Designing a minibinder for ribosomal protein uL22

Our target, from the large ribosomal subunit protein uL22 of Microcystis aeruginosa, has this sequence: MTIDTSNEVKAIARYIRMSPLKVRRVLDQIRGRSYREALIILEFMPYRACDPILKVLRSAVANAEHNEGLDPATLVVSQAFADGGPTLKRFRPRAQGRAYQIRKPTCHITVAVAPSNKD

We start from this 79-residue minibinder: ESVAERYRRRYRRNRRWLRRNAGRDYREGEDDPNSPAHNVAVLRRLMRRYGDELEELAGELSEDTLERLMRMMDIAEAQ

Predicted complex (target, then binder):
């Protein structure tokens, strides 16, 4: 299988309110898979992260089809990764003690697709 | 017999099983990947979305994905 990265098309979802570690577990399962196989994998995995990943994957494929005229049946997931985003922090004041933080992680999900040559 | 041929045979068996059991309600254990309820729910959704295409895709899916699907079918039928 040969992936043509000169025709790589990507999509990004930013500020997803999930840990990048949990998202990466799902992304690892679809990296290198065809678009059709990635769809099937995302349907049977029982993780919350599958929903935003599926949306980003569909966006990348729609961009490839609409903008570059690529056939979705030839597309493979050439990149799939998550970057850590801003951590939402709040301080709760206390009368005579230390303030404490509430942390809510975010991430940015990138999925790229490219046409493949099966031989 | 290839993995793809085993998958097609299992798929046809499972399709018949799902039809015979269409009226059964599987609600418990939906989030447990080893429960019959989870596997029935997923297989029903896949059949609804892809239908006979799932049988035709056997040549396009990796062997580990085909084996995962067959395992789901076995768990669903293991009432």
């Amino acid at each position: 299988m040969t992936i043509d990265t000169s025709n790589e098309v990507k999509a990004i979802a930013r500020y997803i309110r999930m840990s990048p570690l949990k998202v990466r577990r799902v992304l690892d399962q679809i990296r290198g898979r065809s678009y059709r196989e990635a769809l099937i994998i995302l349907e049977f995995m029982p993780y919350r992260a599958c929903d935003p990943i599926l949306k980003v994957l569909r966006s990348a494929v729609a961009n490839a089809e609409h903008n570059e005229g690529l056939d979705p049946a030839t597309l493979v997931v050439s990149q799939a990764f998550a970057d850590g985003g801003p951590t939402l922090k709040r301080f709760r004041p206390r009368a005579q003690g230390r303030a404490y933080q509430i942390r809510k992680p975010t991430c940015h999900i990138t999925v790229a697709v490219a046409p493949s040559n099966k031989d | 017999e290839s993995v793809a041929e085993r998958y097609r045979r299992r798929y046809r068996r499972n399709r018949r099983w799902l039809r015979r059991n269409a009226g059964r309600d599987y609600r418990e254990g939906e989030d447990d990947p080893n429960s019959p309820a989870h596997n029935v729910a997923v297989l029903r959704r896949l059949m609804r979305r892809y239908g006979d295409e799932l049988e035709e895709l056997a040549g396009e899916l990796s062997e580990d994905t085909l084996e995962r699907l067959m395992r789901m079918m076995d768990i669903a039928e293991a009432q």

The site is mostly helical, with the target's hydrophobic I40 and F44 set among its charged R33, R36, E37 and E43. Binder helix 2 lays V42 against F44 and Y50 against I40, while its R45 and R49 form salt bridges with E43. Helix 3 pairs E53 with the target's R36, the next loop meets E37, and helix 4 runs along F44.

All structures and binding effects here are model predictions, so experiments might tell a different story. We compare each mutant with the reference, the best design so far, and every replacement is in the binder.

1. We begin with Y50V in helix 2 and L54I in helix 3, and the mutant ranks worse. In the reference, Y50 rests on the target's I40, which L54 only grazes. Valine has less reach than tyrosine, and both new residues branch near the backbone, which helices tend to disfavor. Either replacement could be responsible, and the mutant cannot be placed reliably enough for us to see its contacts.

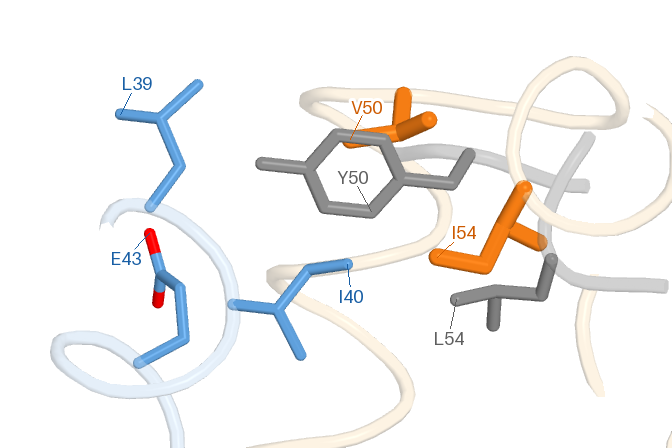
Y50V and L54I beside target L39, I40 and E43, with old side chains in gray, new ones in orange and target residues in blue. In every panel, a dashed line is a polar contact in that particular model; the text counts only contacts that most of the models share.

2. L69V, in helix 4, is predicted to diminish binding. The leucine lies against both I40 and F44 of the target. We have no dependable structure for the mutant complex, but valine is a carbon shorter and may be unable to span the two.

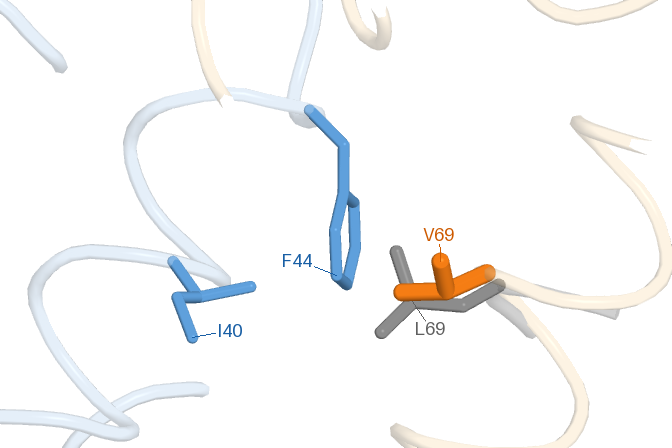
L69V with target residues I40 and F44.

3. At the same position, L69F is predicted to bind worse. Phenylalanine offers the target's I40 and F44 more hydrophobic surface than leucine does, yet how this mutant would sit is uncertain. Taken with the valine, it suggests that shape matters here as well as hydrophobicity.

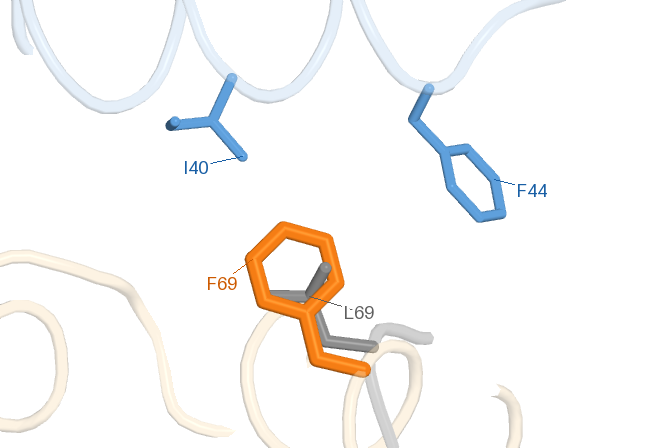
L69F next to the target's I40 and F44.

4. Now we combine E60M in helix 3 with T65R in helix 4, for a large predicted loss. E60 only brushes the target's R36 and E37, whereas T65 hydrogen-bonds to E37 and nestles against E37 and F44. Arginine might seem a natural partner for glutamate, but it may be too long for this snug spot. That remains a guess, since two residues change and the new contacts are unresolved.

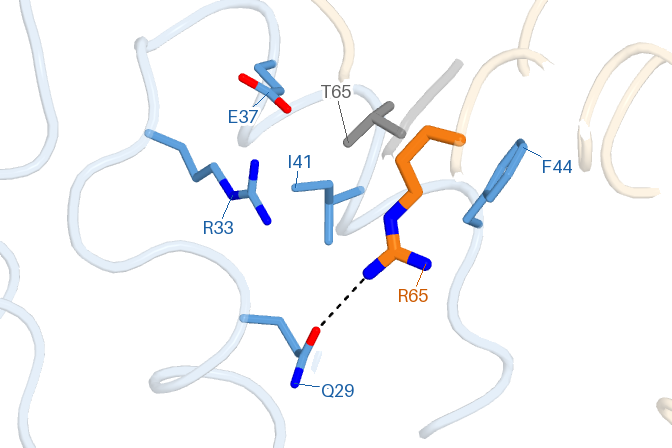
T65R among target residues Q29, R33, E37, I41 and F44.

5. L69P ranks far worse, and the starting design remains our reference. Proline lacks both the reach that takes leucine to the target's I40 and F44 and the backbone NH that a helix uses for hydrogen bonding. No trustworthy arrangement emerges for the complex, but a distorted helix 4 is a plausible cause.

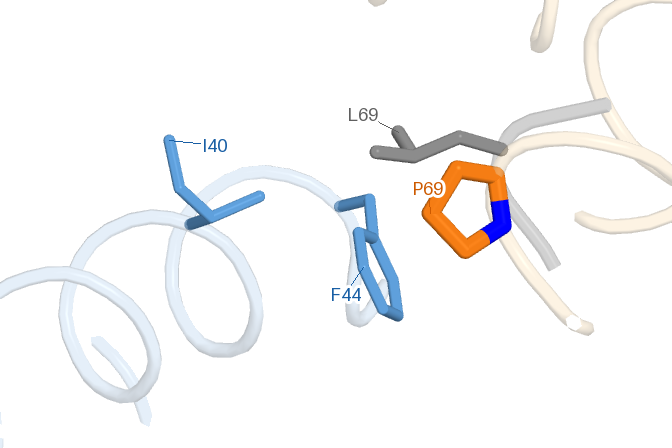
L69P, laid onto the earlier design's pose, with target I40 and F44.

6. L18A in helix 1, together with H38Y in helix 2, is predicted to boost binding. Position 18 has no lasting contact with the target before or after. H38 hardly reaches the target's F44 and P46, but Y38 hydrogen-bonds to the backbone of F44 and leans on P46. Aromatic rings sit well against proline, so the longer tyrosine is the likelier contributor, although the pair does not isolate it. We carry both replacements forward.

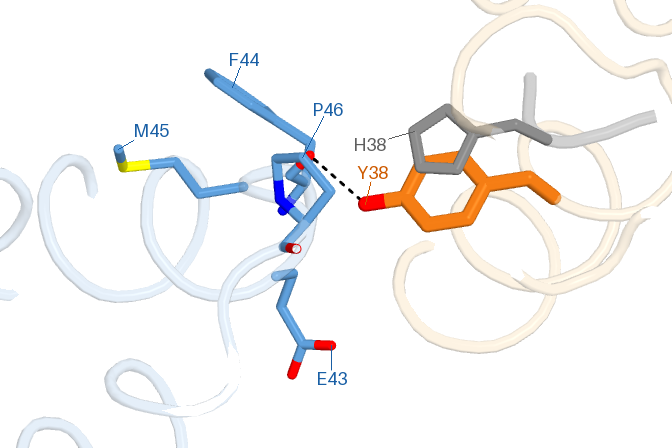
H38Y alongside target residues E43, F44, M45 and P46.

7. With R68P, in helix 4, the design is predicted to bind far worse. Proline still touches the target's F44, as arginine does. Elsewhere, binder Y50 picks up contact with target I40 and binder D64 is no longer close to the like-charged E37, but L69 loses its hold on I40. The proline probably disturbs the helix and displaces its neighbor.

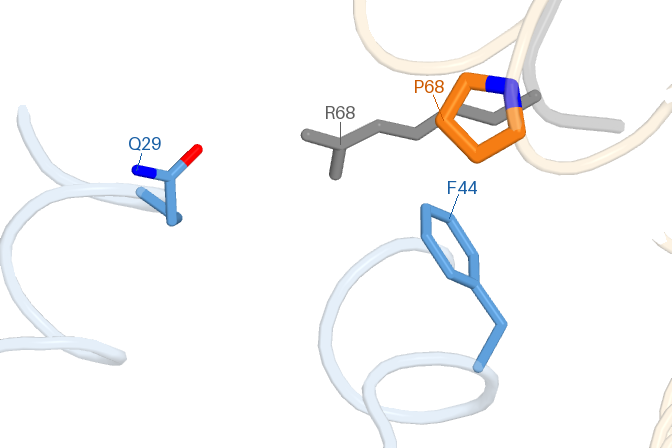
R68P with the target's Q29 and F44.

8. D64W, also in helix 4, brings a predicted gain. The aspartate forms a salt bridge with the target's R33 but sits near the negative charge of E37. Tryptophan gives up that bridge and spreads across the target's Q29, I41 and F44, while binder Y50 gains contact with I40. Burying more surface and removing a repulsion seem to outweigh the lost charge pair. This mutant becomes the reference.

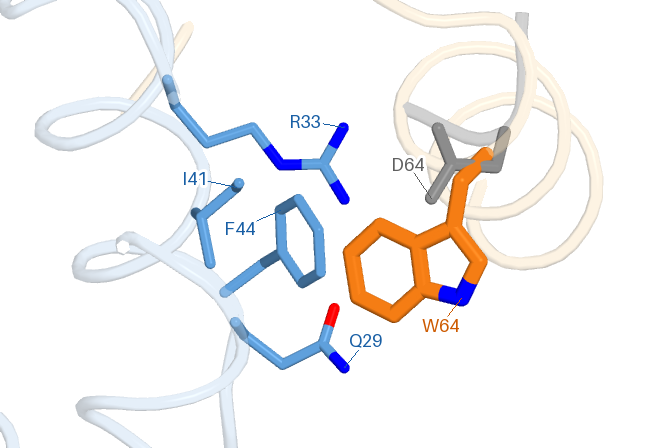
D64W amid target residues Q29, R33, I41 and F44.

9. N14Y in helix 1 comes with the reversal W64D, and the pair ranks worse. Neither residue at position 14 settles against the target. D64 recovers its salt bridge to the target's R33, and binder T65 adds a hydrogen bond to that arginine, but the repulsion with E37 returns and the broad tryptophan contact disappears. This fits our reading of the previous mutant, though N14Y may play a part.

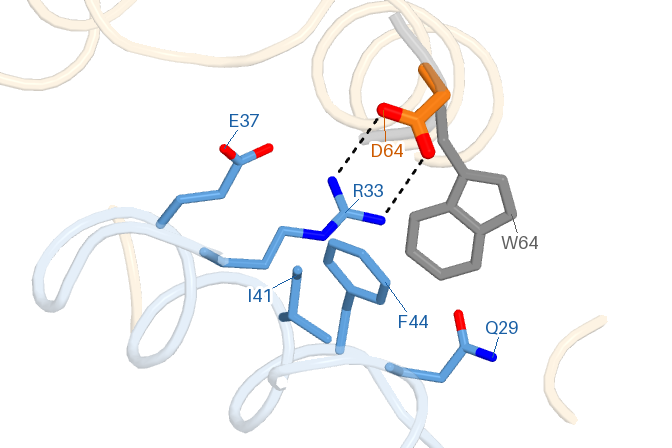
W64D with target residues Q29, R33, E37, I41 and F44.

10. Further along helix 4, M72L is predicted to be harmful. Both side chains lie against the target's F44, but in the mutant, binder Y38 loses its hydrogen bond to the F44 backbone. Perhaps the flexible, unbranched methionine lets helices 2 and 4 settle around F44 in a way that leucine does not.

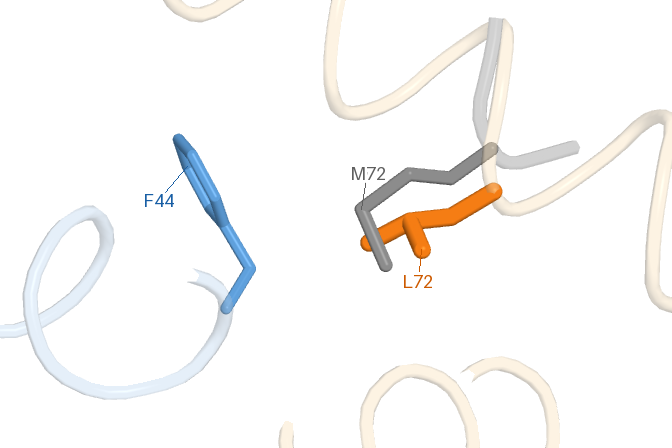
M72L beside the target's F44.

11. In helix 3, L57D gives a predicted loss. The leucine rests against the target's R36, whereas aspartate scarcely reaches it and makes no salt bridge. Remember that arginine has a long hydrocarbon stem as well as a charged tip. Covering that stem may be worth more than a poorly placed opposite charge.

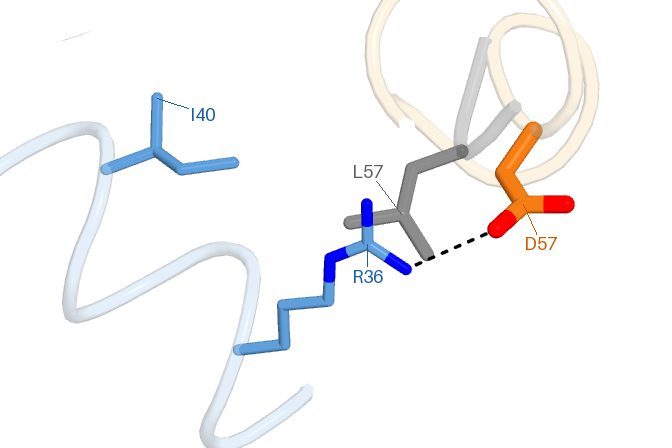
L57D near target residues R36 and I40.

12. Next come L61F, in the loop between helices 3 and 4, and M72V, which together rank far worse. F61 keeps the leucine's contacts with the target's E37 and I40. V72, however, all but loses the target's F44, and the hydrogen bond from binder Y38 disappears again. The resemblance to M72L points toward position 72, without clearing L61F.

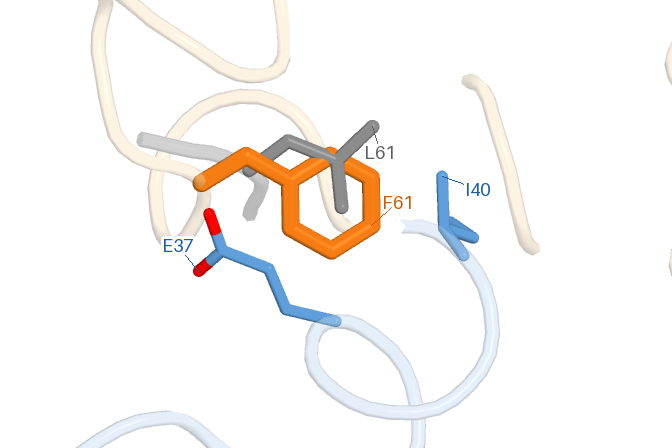
L61F with the target's E37 and I40.

13. The double reversal Y38H and W64D is predicted to diminish binding greatly. Histidine loses the hydrogen bond to the target's F44 backbone and only skims P46. Aspartate trades the contacts with target Q29, I41 and F44 for its old place near R33 and E37. The drop is larger than in mutant 9, which also carries W64D, suggesting that Y38 makes a contribution of its own.

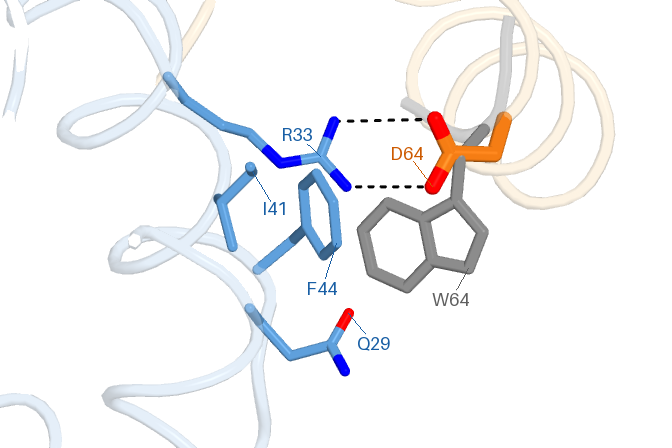
W64D beside target residues Q29, R33, I41 and F44.

14. Back in the loop, L61T is a large predicted loss. Leucine covers the target's E37 and I40, and the shorter, more polar threonine probably cannot do the same. We cannot check that directly, because the mutant's position on the target is uncertain.

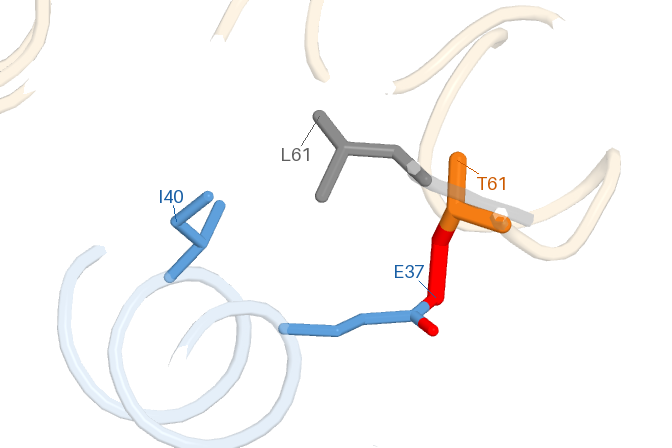
L61T near target residues E37 and I40.

15. P33M, in the loop before helix 2, ranks far worse. Proline sits against the target's P46, and methionine touches both P46 and F44, so the contacts do not explain the result. One possibility is that proline's rigidity holds this loop in a useful shape.

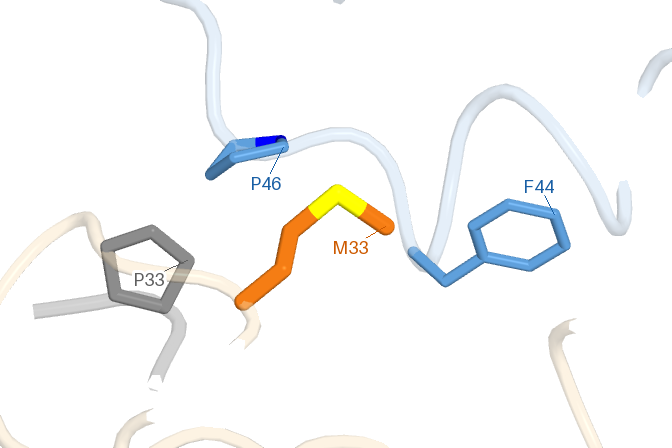
P33M with the target's F44 and P46.

16. L61W is predicted to be harmless, ranking about level with the reference. Tryptophan keeps the contacts with the target's E37 and I40, and binder Y50 gains one with target L39. Position 61 appears to have room for a large hydrophobic residue, which adds to our suspicion of M72V in mutant 12. With no clear gain, the reference keeps its leucine.

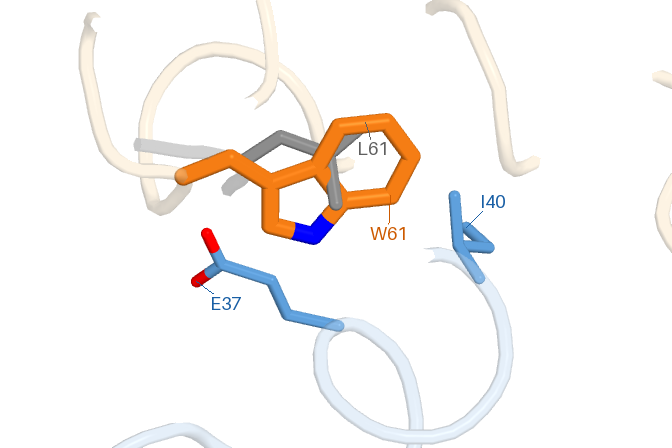
L61W alongside target residues E37 and I40.

17. Pairing Y50L with L54K gives a mutant predicted to bind far worse. In the reference, Y50 lies against the target's R36 and I40, with L54 at the fringe of I40. The mutant has no reliable placement, so we can only infer that removing the ring, bringing a charge near a hydrophobic patch, or both, spoils the fit.

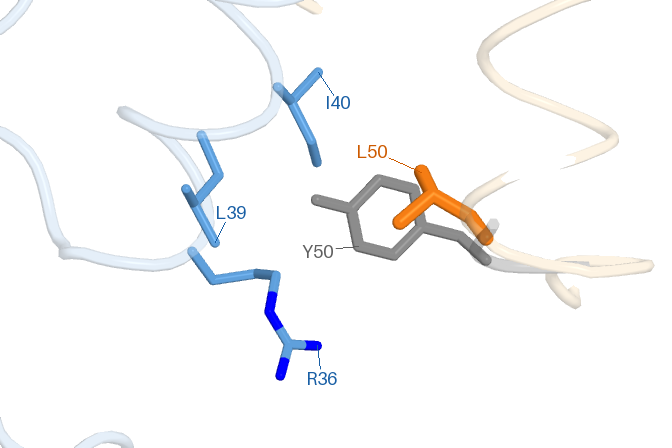
Y50L, laid onto the earlier design's pose, with target R36, L39 and I40.

18. R49K and Y50F, neighbors in helix 2, are together predicted to be helpful. Lysine keeps the salt bridge to the target's E43 and now also lies against that residue, though it remains near the positive R58. Without the hydroxyl, the ring at position 50 shifts its contacts from the target's R36 and I40 to L39 and I40, a more hydrophobic setting that should suit phenylalanine. We cannot divide the credit, and both replacements join the reference.

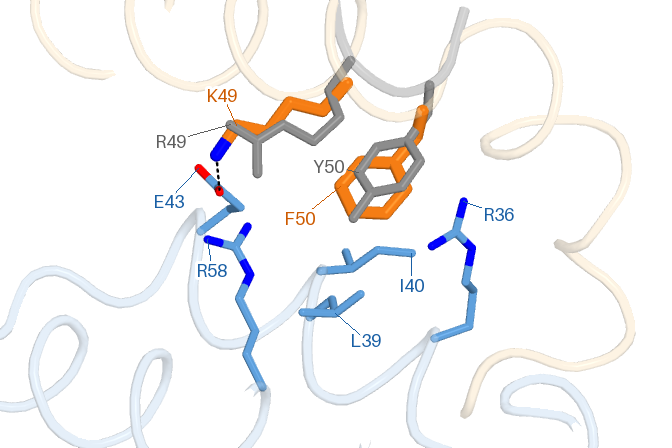
R49K and Y50F among target residues R36, L39, I40, E43 and R58.

The best design overall carries L18A, H38Y, R49K, Y50F and D64W. It ranks far better than the start, and its interface is predicted with confidence.

Here is its sequence: ESVAERYRRRYRRNRRWARRNAGRDYREGEDDPNSPAYNVAVLRRLMRKFGDELEELAGELSEWTLERLMRMMDIAEAQ

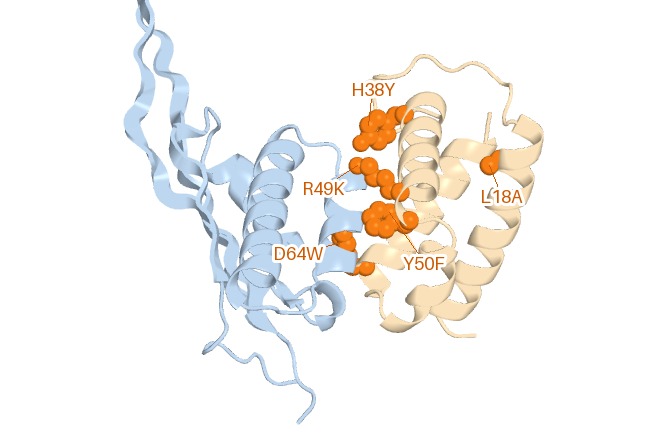
The whole final complex, with the target in pale blue, the binder in pale orange and the side chains that differ from the start as orange spheres.

So what does this target want from a binder? The predictions favor close hydrophobic cover of its I40 and F44. Binder V42, W64, R68 and M72 gather around F44, while L46, F50, L54 and L61 meet I40, and L69 spans the two. Among the residues tried, the preferences are leucine at 69, methionine at 72, tryptophan at 64, proline at 33, and leucine or tryptophan at 61. Paired replacements also suggest an aromatic ring at 50 and a tyrosine at 38 that can reach the target's backbone.

Around that core, the modelled interface keeps polar partners: binder R45 and K49 for the target's E43, E53 for R36, S62 for R33 and E37, and T65 for E37. None of these is tested alone, so their individual worth is less certain.

The predictions argue against proline within helix 4, against shorter side chains at 61 and 69, and against giving up hydrophobic contact at 57 or 64 for an aspartate just because a target arginine is nearby. At this site, they favor side chains that fit and cover the surface.